# Fitting a helical minibinder to an anti-sigma factor antagonist

This site on an anti-sigma factor antagonist from Chloroflexota poses a mixed chemical problem: a binder must cover exposed hydrophobic side chains while accommodating the arginines beside them. All structures and binding outcomes here come from prediction rather than experiment.

Target sequence: MNVLLETLPEQIYRIAPQGRLDAVTVPALEAVIDEQLAARHFRLIIDLSEVAYISSSGLRALLRARRQAQVGGGDVALCAMNARVTEVFEMIGFNNLFRIFGTSAAAAAALAKIVPASH

Starting binder, 88 residues: NLEDALEELIELILDALDNFDYDDIDDDDEEFREMLKHVTRKYDKIADENFGEGDREDRRAFRKQFRRAKRLMREFVEEAKEEKRRRQ

Backbone model:
Amino acid sequence: MNVLLETLPEQIYRIAPQGRLDAVTVPALEAVIDEQLAARHFRLIIDLSEVAYISSSGLRALLRARRQAQVGGGDVALCAMNARVTEVFEMIGFNNLFRIFGTSAAAAAALAKIVPASH
Amino acid sequence: NLEDALEELIELILDALDNFDYDDIDDDDEEFREMLKHVTRKYDKIADENFGEGDREDRRAFRKQFRRAKRLMREFVEEAKEEKRRRQ
Repeated sequence: MNVLLETLPEQIYRIAPQGRLDAVTVPALEAVIDEQLAARHFRLIIDLSEVAYISSSGLRALLRARRQAQVGGGDVALCAMNARVTEVFEMIGFNNLFRIFGTSAAAAAALAKIVPASH
Repeated sequence: NLEDALEELIELILDALDNFDYDDIDDDDEEFREMLKHVTRKYDKIADENFGEGDREDRRAFRKQFRRAKRLMREFVEEAKEEKRRRQ
């Protein structure tokens, strides 16, 4: 699985996996997320524009990433989901927990407003 | 708090899907119904722990989300069974 990492202004990091997020591929996404968290990068965008499908293992990876980023005083924003991934997120309830945006730029603007250590 | 309850619900759903036994069942509806029974009992407990008499709107939102999550559980179980059949 290919996972793009991009550094944005204001210590915001965009992580863009490509293809299917399932039990076989999710470990590659988790490795990139874990590297960012270990480096104390807690303002993360998961850009889903190249993601066609997400399984329950993909959902768990995102939930865990959010929890760990929030412990560090940041957050995980999601963006650019296709119609099926959007439906999955609404059914599991991610739309009630995550900040979700149409574009990476909107997600970055929202994360720039987070005051660290807010819970 | 609705956010805390929703996160607990998501964990409950994902844990149930991780523990669902796809290999031992010819009657998938029975295993699925048992999973739903277990999940519903825990859903009720989460609701009772997080919402009181003044929380009717939050209880309604939580129940609506649970119905959506149950539909997703069925979809994921069916996808996994279909994937298993293709690999045989």

The binder's helix 1 runs past target Arg60, Arg66, Arg67 and Leu97, while helix 3 crosses target Met91 and reaches Tyr53. Both meet target Ile92. Each design modifies the current lead, initially the starting binder, and is compared with it. Replacements carry forward only where stated. Replaced residues are always the binder's, and their contact partners the target's.

## The surface around target Leu59

The first design, I13P with F76L, brings a large predicted loss. On helix 3, Phe76 rests against target Ser55, Ser56 and Leu59, whereas Leu76 finds no lasting partner. Pro13 still meets Ile92 but may distort helix 1, so either replacement could be responsible.

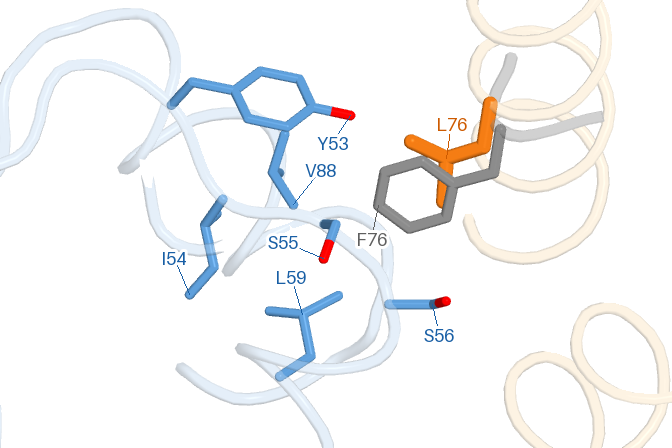
F76L near target Ser55, Ser56 and Leu59, with the old side chain gray, the new one orange and target residues blue. These views use one predicted model apiece and draw its polar contacts as dashes; the discussion ignores those that don't recur across predictions.

With E3D, L14A and E79M, predicted affinity falls sharply. Shortening Leu14 on helix 1 removes its contact with target Leu59, probably leaving a gap. On helix 3, Met79 lies against Tyr53 without glutamate's hydrogen bond to it or salt bridge to Arg84. Asp3 newly touches Leu97.

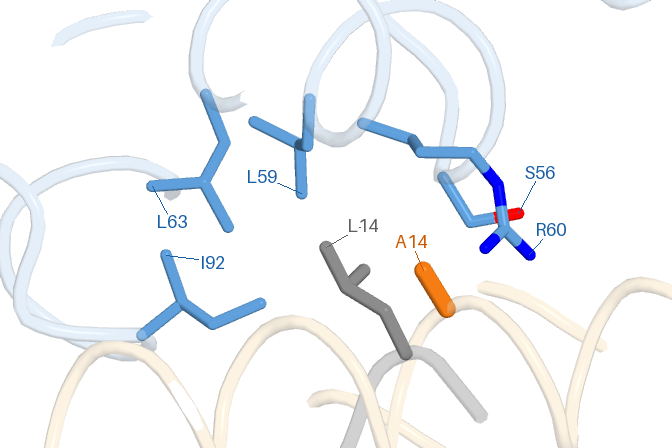
L14A beside target Leu59, Arg60 and Leu63.

Pairing I13V with F76Y gives a predicted gain. Tyr76 keeps the ring's contacts and adds a hydrogen bond to the backbone of target Ile54, while the smaller Val13 still reaches Ile92. The new bond is a plausible cause, though neither replacement is tested alone. Both carry forward into the current lead.

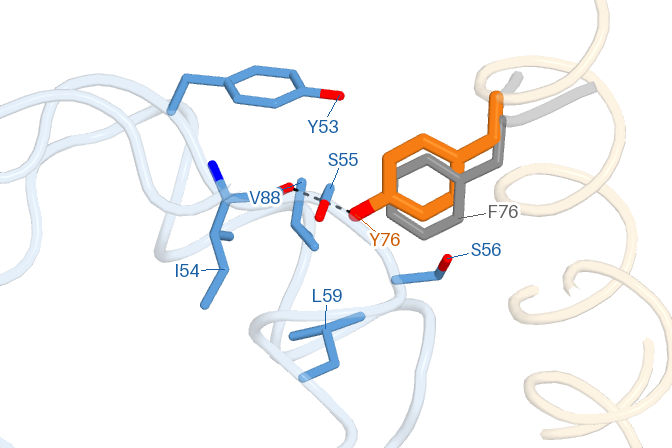
F76Y beside target Ile54, Ser55, Ser56 and Leu59.

## The arginines facing helix 1 and the Tyr53 loop

E3R and Q65M leave predicted binding essentially unchanged. On helix 1, Arg3 puts a positive charge near target Arg66, where Glu3 forms a salt bridge. On helix 3, Met65 gives up hydrogen bonds to Asn96 and the Glu90 and Met91 backbone. The contacts do not explain this tolerance.

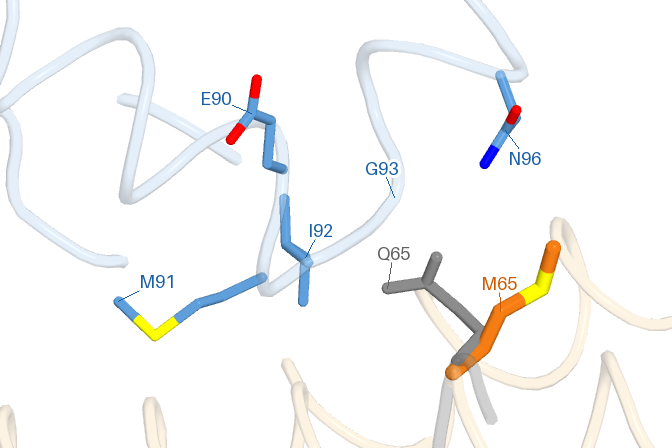
Q65M near target Glu90, Met91 and Asn96.

The combination E7Y, L14F and Y76F is strongly disfavored by the calculation. On helix 1, Tyr7 trades salt bridges with target Arg66 and Arg67 for a hydrogen bond to Arg67 and contact with Leu63. Phe76 loses the Ile54 bond. Phe14 reaches further, to Leu63 and Phe94, so broader contact does not ensure a better design.

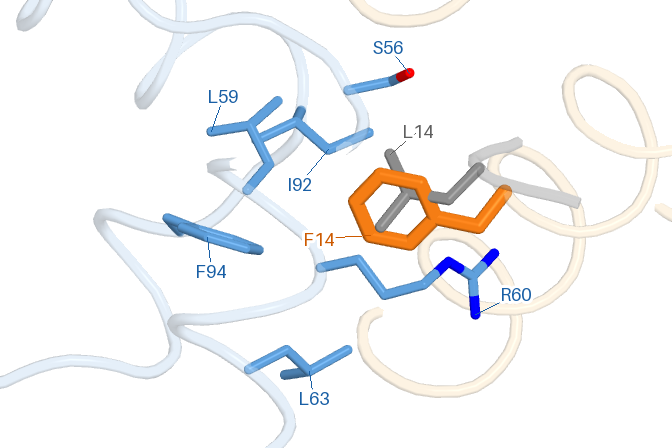
L14F among target Leu59, Arg60, Leu63 and Phe94.

Predicted binding is greatly reduced by E7A, L14F and E79D. Ala7 loses hold of the target arginines, Phe14 again reaches Phe94, and Asp79 preserves the Tyr53 hydrogen bond. Lost charge at position 7 and added bulk at 14 are suspects shared with the previous design.

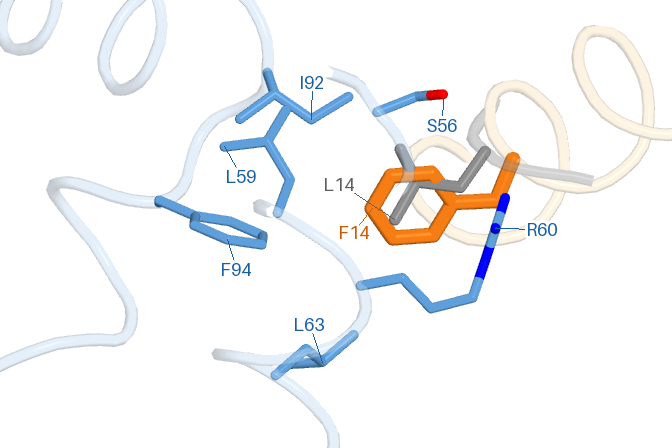
L14F near target Leu59, Arg60 and Phe94.

Y76L with E79K produces a large predicted loss. Neither new side chain engages the target steadily, so the ring contacts and the hydrogen bonds to Ile54 and Tyr53 disappear. Leucine again seems unable to stand in for an aromatic ring here.

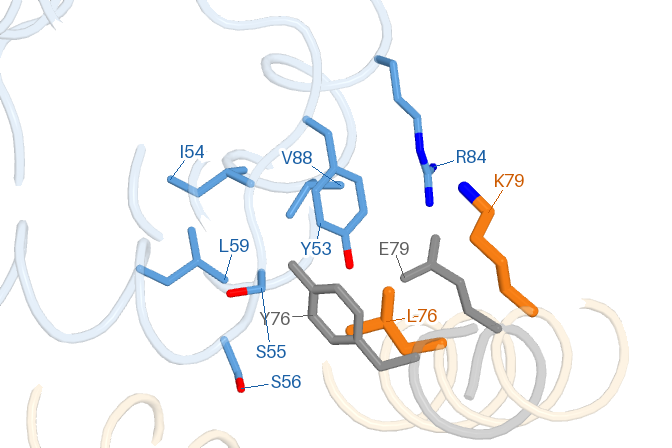
Y76L and E79K near target Tyr53, Ile54, Leu59 and Arg84.

## Target Met91 and the charged margins

After R68L and E75L, predicted affinity holds about level. These helix 3 replacements remove salt bridges to target Glu90 and Arg84, suggesting that both are dispensable, as solvent-exposed ion pairs often are. Leu68 stays against Met91, which Leu75 only grazes.

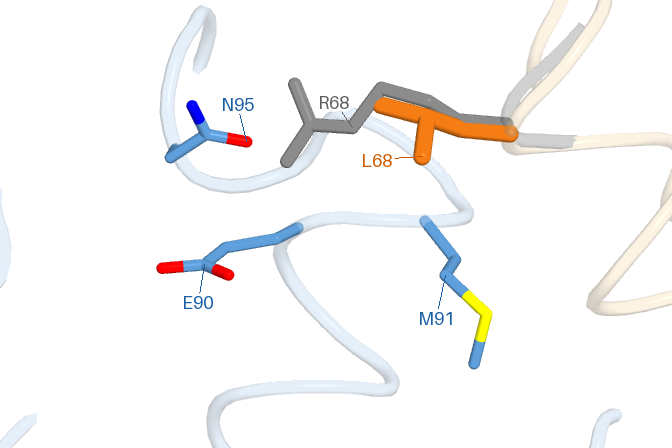
R68L beside target Glu90, Met91 and Asn95.

R68K, R71I and L72F together reduce predicted binding. Lys68 loses the salt bridge to target Glu90, and Ile71 settles against Met91. Phe72 keeps leucine's partners, Val88, Met91 and Ile92, but binder Val13 loses Ile92, hinting that the ring disturbs the fit of the neighboring helix.

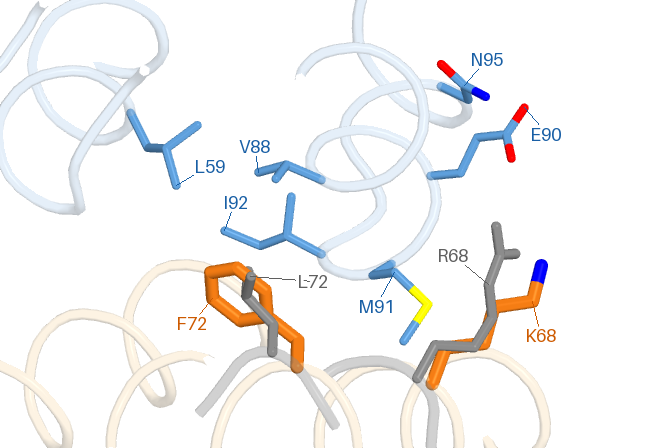
L72F and R68K around target Val88, Glu90, Met91 and Ile92.

For E11P with E75Q, the calculation shows little difference. Pro11 on helix 1 retains contact with target Leu63 but drops the Arg67 salt bridge, while Gln75 holds Arg84 through a hydrogen bond instead of an ion pair. Proline usually strains a helix, and the contacts leave its tolerance unexplained.

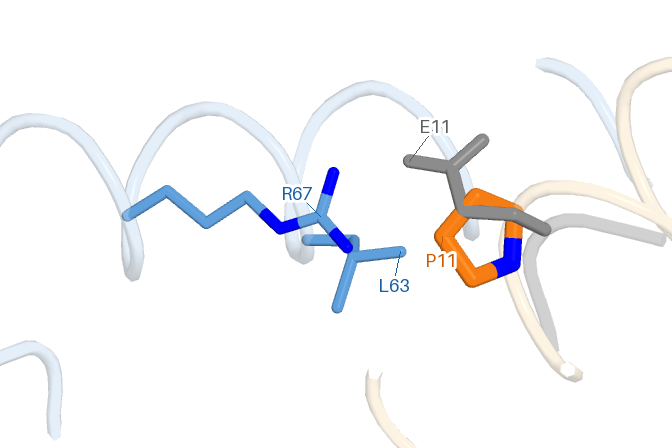
E11P beside target Leu63 and Arg67.

Predicted affinity falls steeply with E3D and A69N. Asp3 keeps the salt bridge to target Arg66 but leaves Leu97. Ala69 on helix 3 makes a backbone-to-backbone hydrogen bond with Met91, an approach that probably leaves little room. The larger Asn69 still bonds to that backbone, but binder Gln65 loses its bond to Asn96.

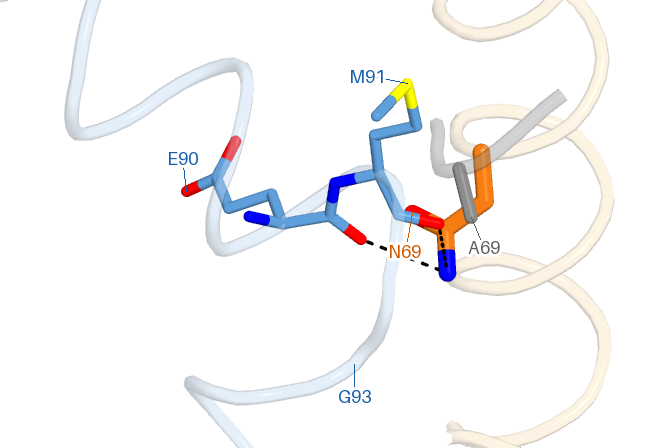
A69N near target Glu90, Met91 and Gly93, with the old binder laid onto the new pose.

A design carrying E7D, D18S and Q65Y is heavily disfavored by the calculation. The shorter Asp7 pairs with target Arg67 but not Arg66, and Ser18 on helix 1 forfeits the Arg60 salt bridge. Tyr65 keeps Asn96 but loses its bonds to the target backbone, as does binder Ala69. The cost may be cumulative.

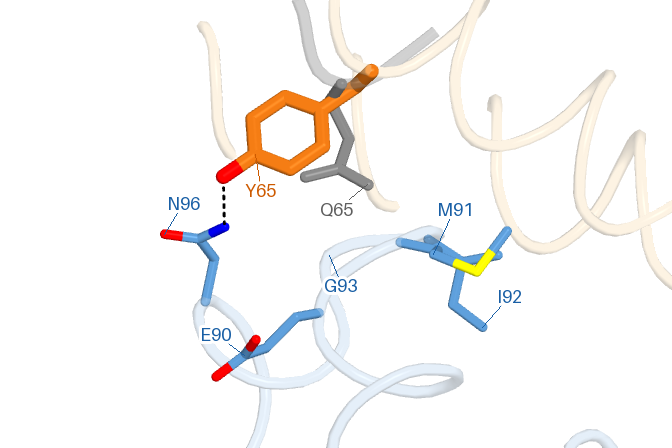
Q65Y near target Glu90, Met91, Gly93 and Asn96.

E11Y plus R68M has no appreciable effect on predicted binding. Tyr11 stays against target Leu63 and swaps the Arg67 salt bridge for a hydrogen bond. Met68 keeps Met91 while releasing Glu90. Once more, neither position appears to need its charge.

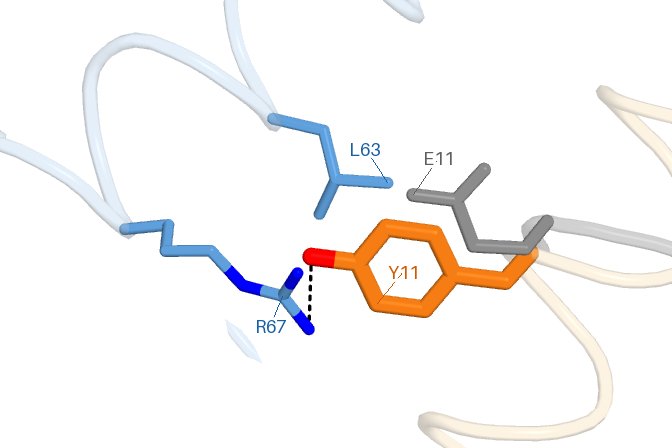
E11Y beside target Leu63 and Arg67.

From R71S and L72F comes a large predicted loss. Ser71, like the arginine it replaces, only brushes target Met91. Phe72 loses Val88, and binder Val13 again parts from Ile92. The repetition points toward excess bulk at position 72 without isolating it.

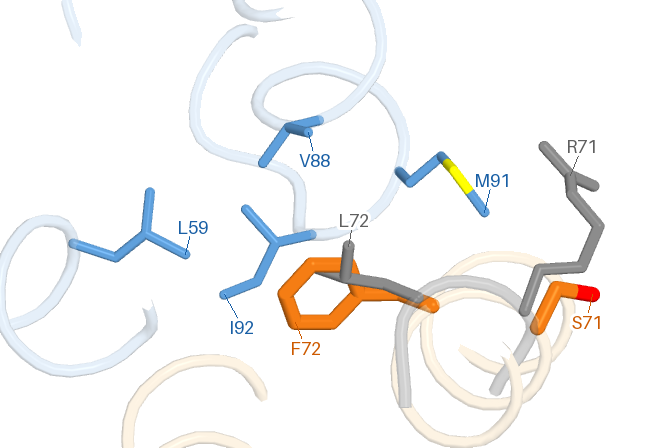
L72F and R71S near target Val88, Met91 and Ile92.

## Target Ile92 to Leu97 and the neighboring helix

When E7K, A69L and E79F are combined, predicted affinity drops far below that of the current lead. Lys7 replaces attraction to the target arginines with likely repulsion from Arg66. Leu69 touches Ile92 but loses the Met91 backbone bond, and Phe79 meets Tyr53 without a hydrogen bond.

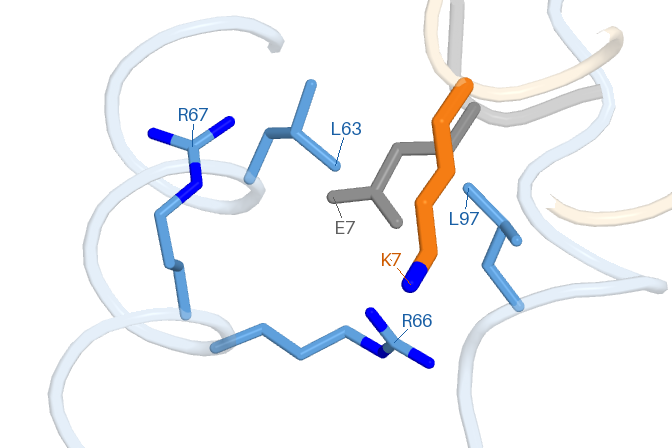
E7K near target Arg66, Arg67 and Leu97.

Predicted binding is about the same with L14I and R68L. Ile14 leaves target Ser56 but retains Leu59 and Arg60, and Leu68 again keeps Met91 without the Glu90 salt bridge. An aliphatic side chain of leucine's size seems sufficient at position 14.

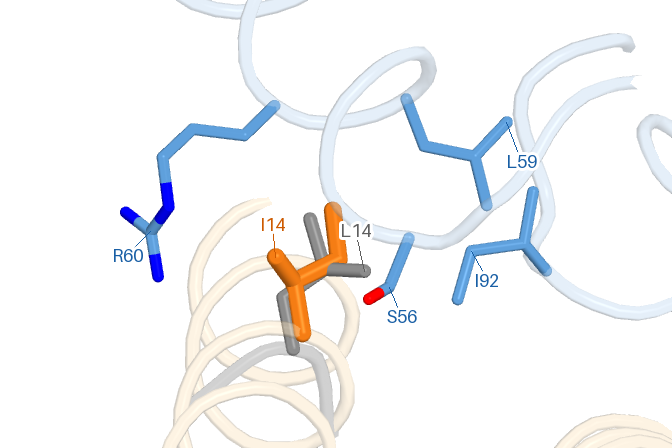
L14I beside target Ser56, Leu59 and Arg60.

The calculation strongly disfavors I10W with Y76F. Ile10 on helix 1 nestles against target Ile92, Gly93, Phe94 and Leu97, whereas Trp10 exchanges Ile92 and Gly93 for Leu63, perhaps because it is too large for that spot. Phe76 also lacks the Ile54 hydrogen bond, so the blame cannot be assigned.

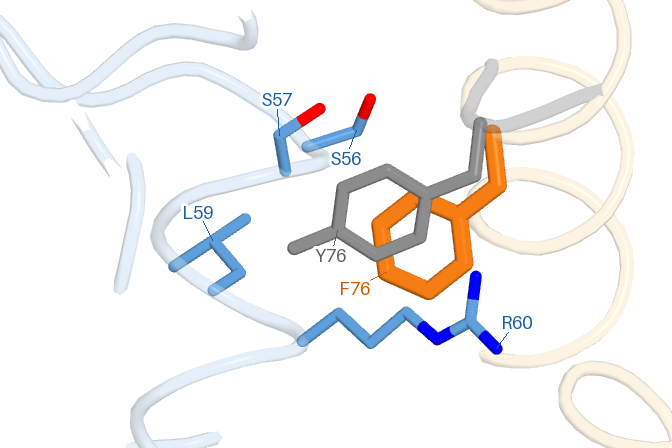
Y76F near target Ser56, Leu59 and Arg60, with the old binder laid onto the new pose.

With E3L, L6Y and D15T, all on helix 1, predicted affinity rises. Leu3 gives up the salt bridge to target Arg66 but offers Leu97 a nonpolar neighbor. Tyr6 lies against Asn96, as leucine does, and Thr15 hydrogen-bonds to Arg60, where Asp15 has no steady partner. Any of these might contribute, and all join the current lead.

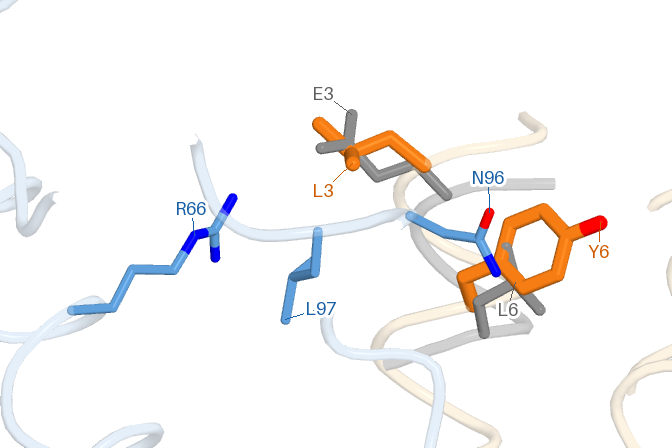
E3L and L6Y near target Arg66, Asn96 and Leu97.

I10K and Q65E cause a large predicted loss. The calculation cannot place this binder reliably, so its contacts are unknown. Burying lysine where Ile10 meets target Ile92 and Phe94 would probably be costly, and the Glu65 side chain cannot donate glutamine's hydrogen bonds to the target backbone.

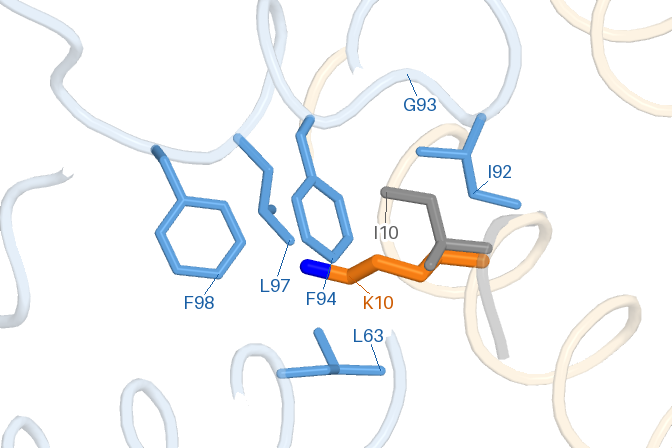
I10K near target Ile92, Phe94 and Leu97, with the variant laid onto the earlier design's pose.

## The whole interface

The best design overall carries E3L, L6Y, I13V, D15T and F76Y. Its predicted binding is improved over the start, and its interface is modelled with confidence.

Final sequence: NLLDAYEELIELVLTALDNFDYDDIDDDDEEFREMLKHVTRKYDKIADENFGEGDREDRRAFRKQFRRAKRLMREYVEEAKEEKRRRQ

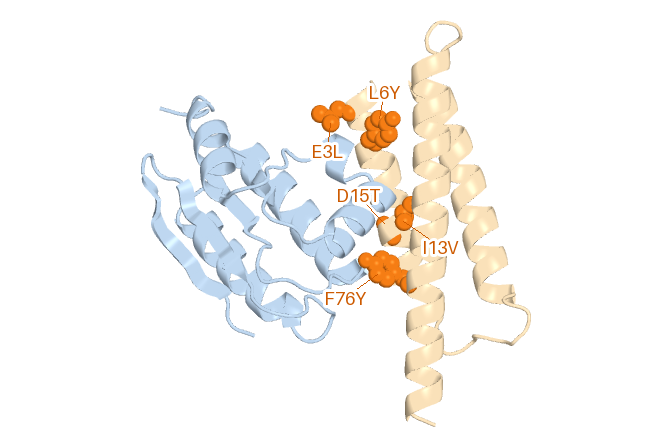
The final complex, with the target pale blue, the binder pale orange and side chains that differ from the start as orange spheres.

Because replacements always come in groups, preferences at single positions are inferences. The predictions favor a core of medium-sized aliphatic side chains on the binder: Ile10, leucine or isoleucine at 14, and Leu72, together covering target Leu59, Met91, Ile92 and Phe94. Around it, they favor Glu7 pairing with target Arg66 and Arg67, a small Ala69, and Tyr76 bonding to the target Ile54 backbone. The best design also has Leu3 and Tyr6 against target Leu97 and Asn96, Thr15 and Asp18 at target Arg60, and Glu79 at target Tyr53.

Binder positions 11, 68 and 75 tolerate losing their charge. The calculation disfavors designs that put aromatic bulk at 10, 14 or 72, place lysine at 10, shrink 14 to alanine, enlarge 69, replace Glu7, or strip Tyr76 of its hydroxyl or ring.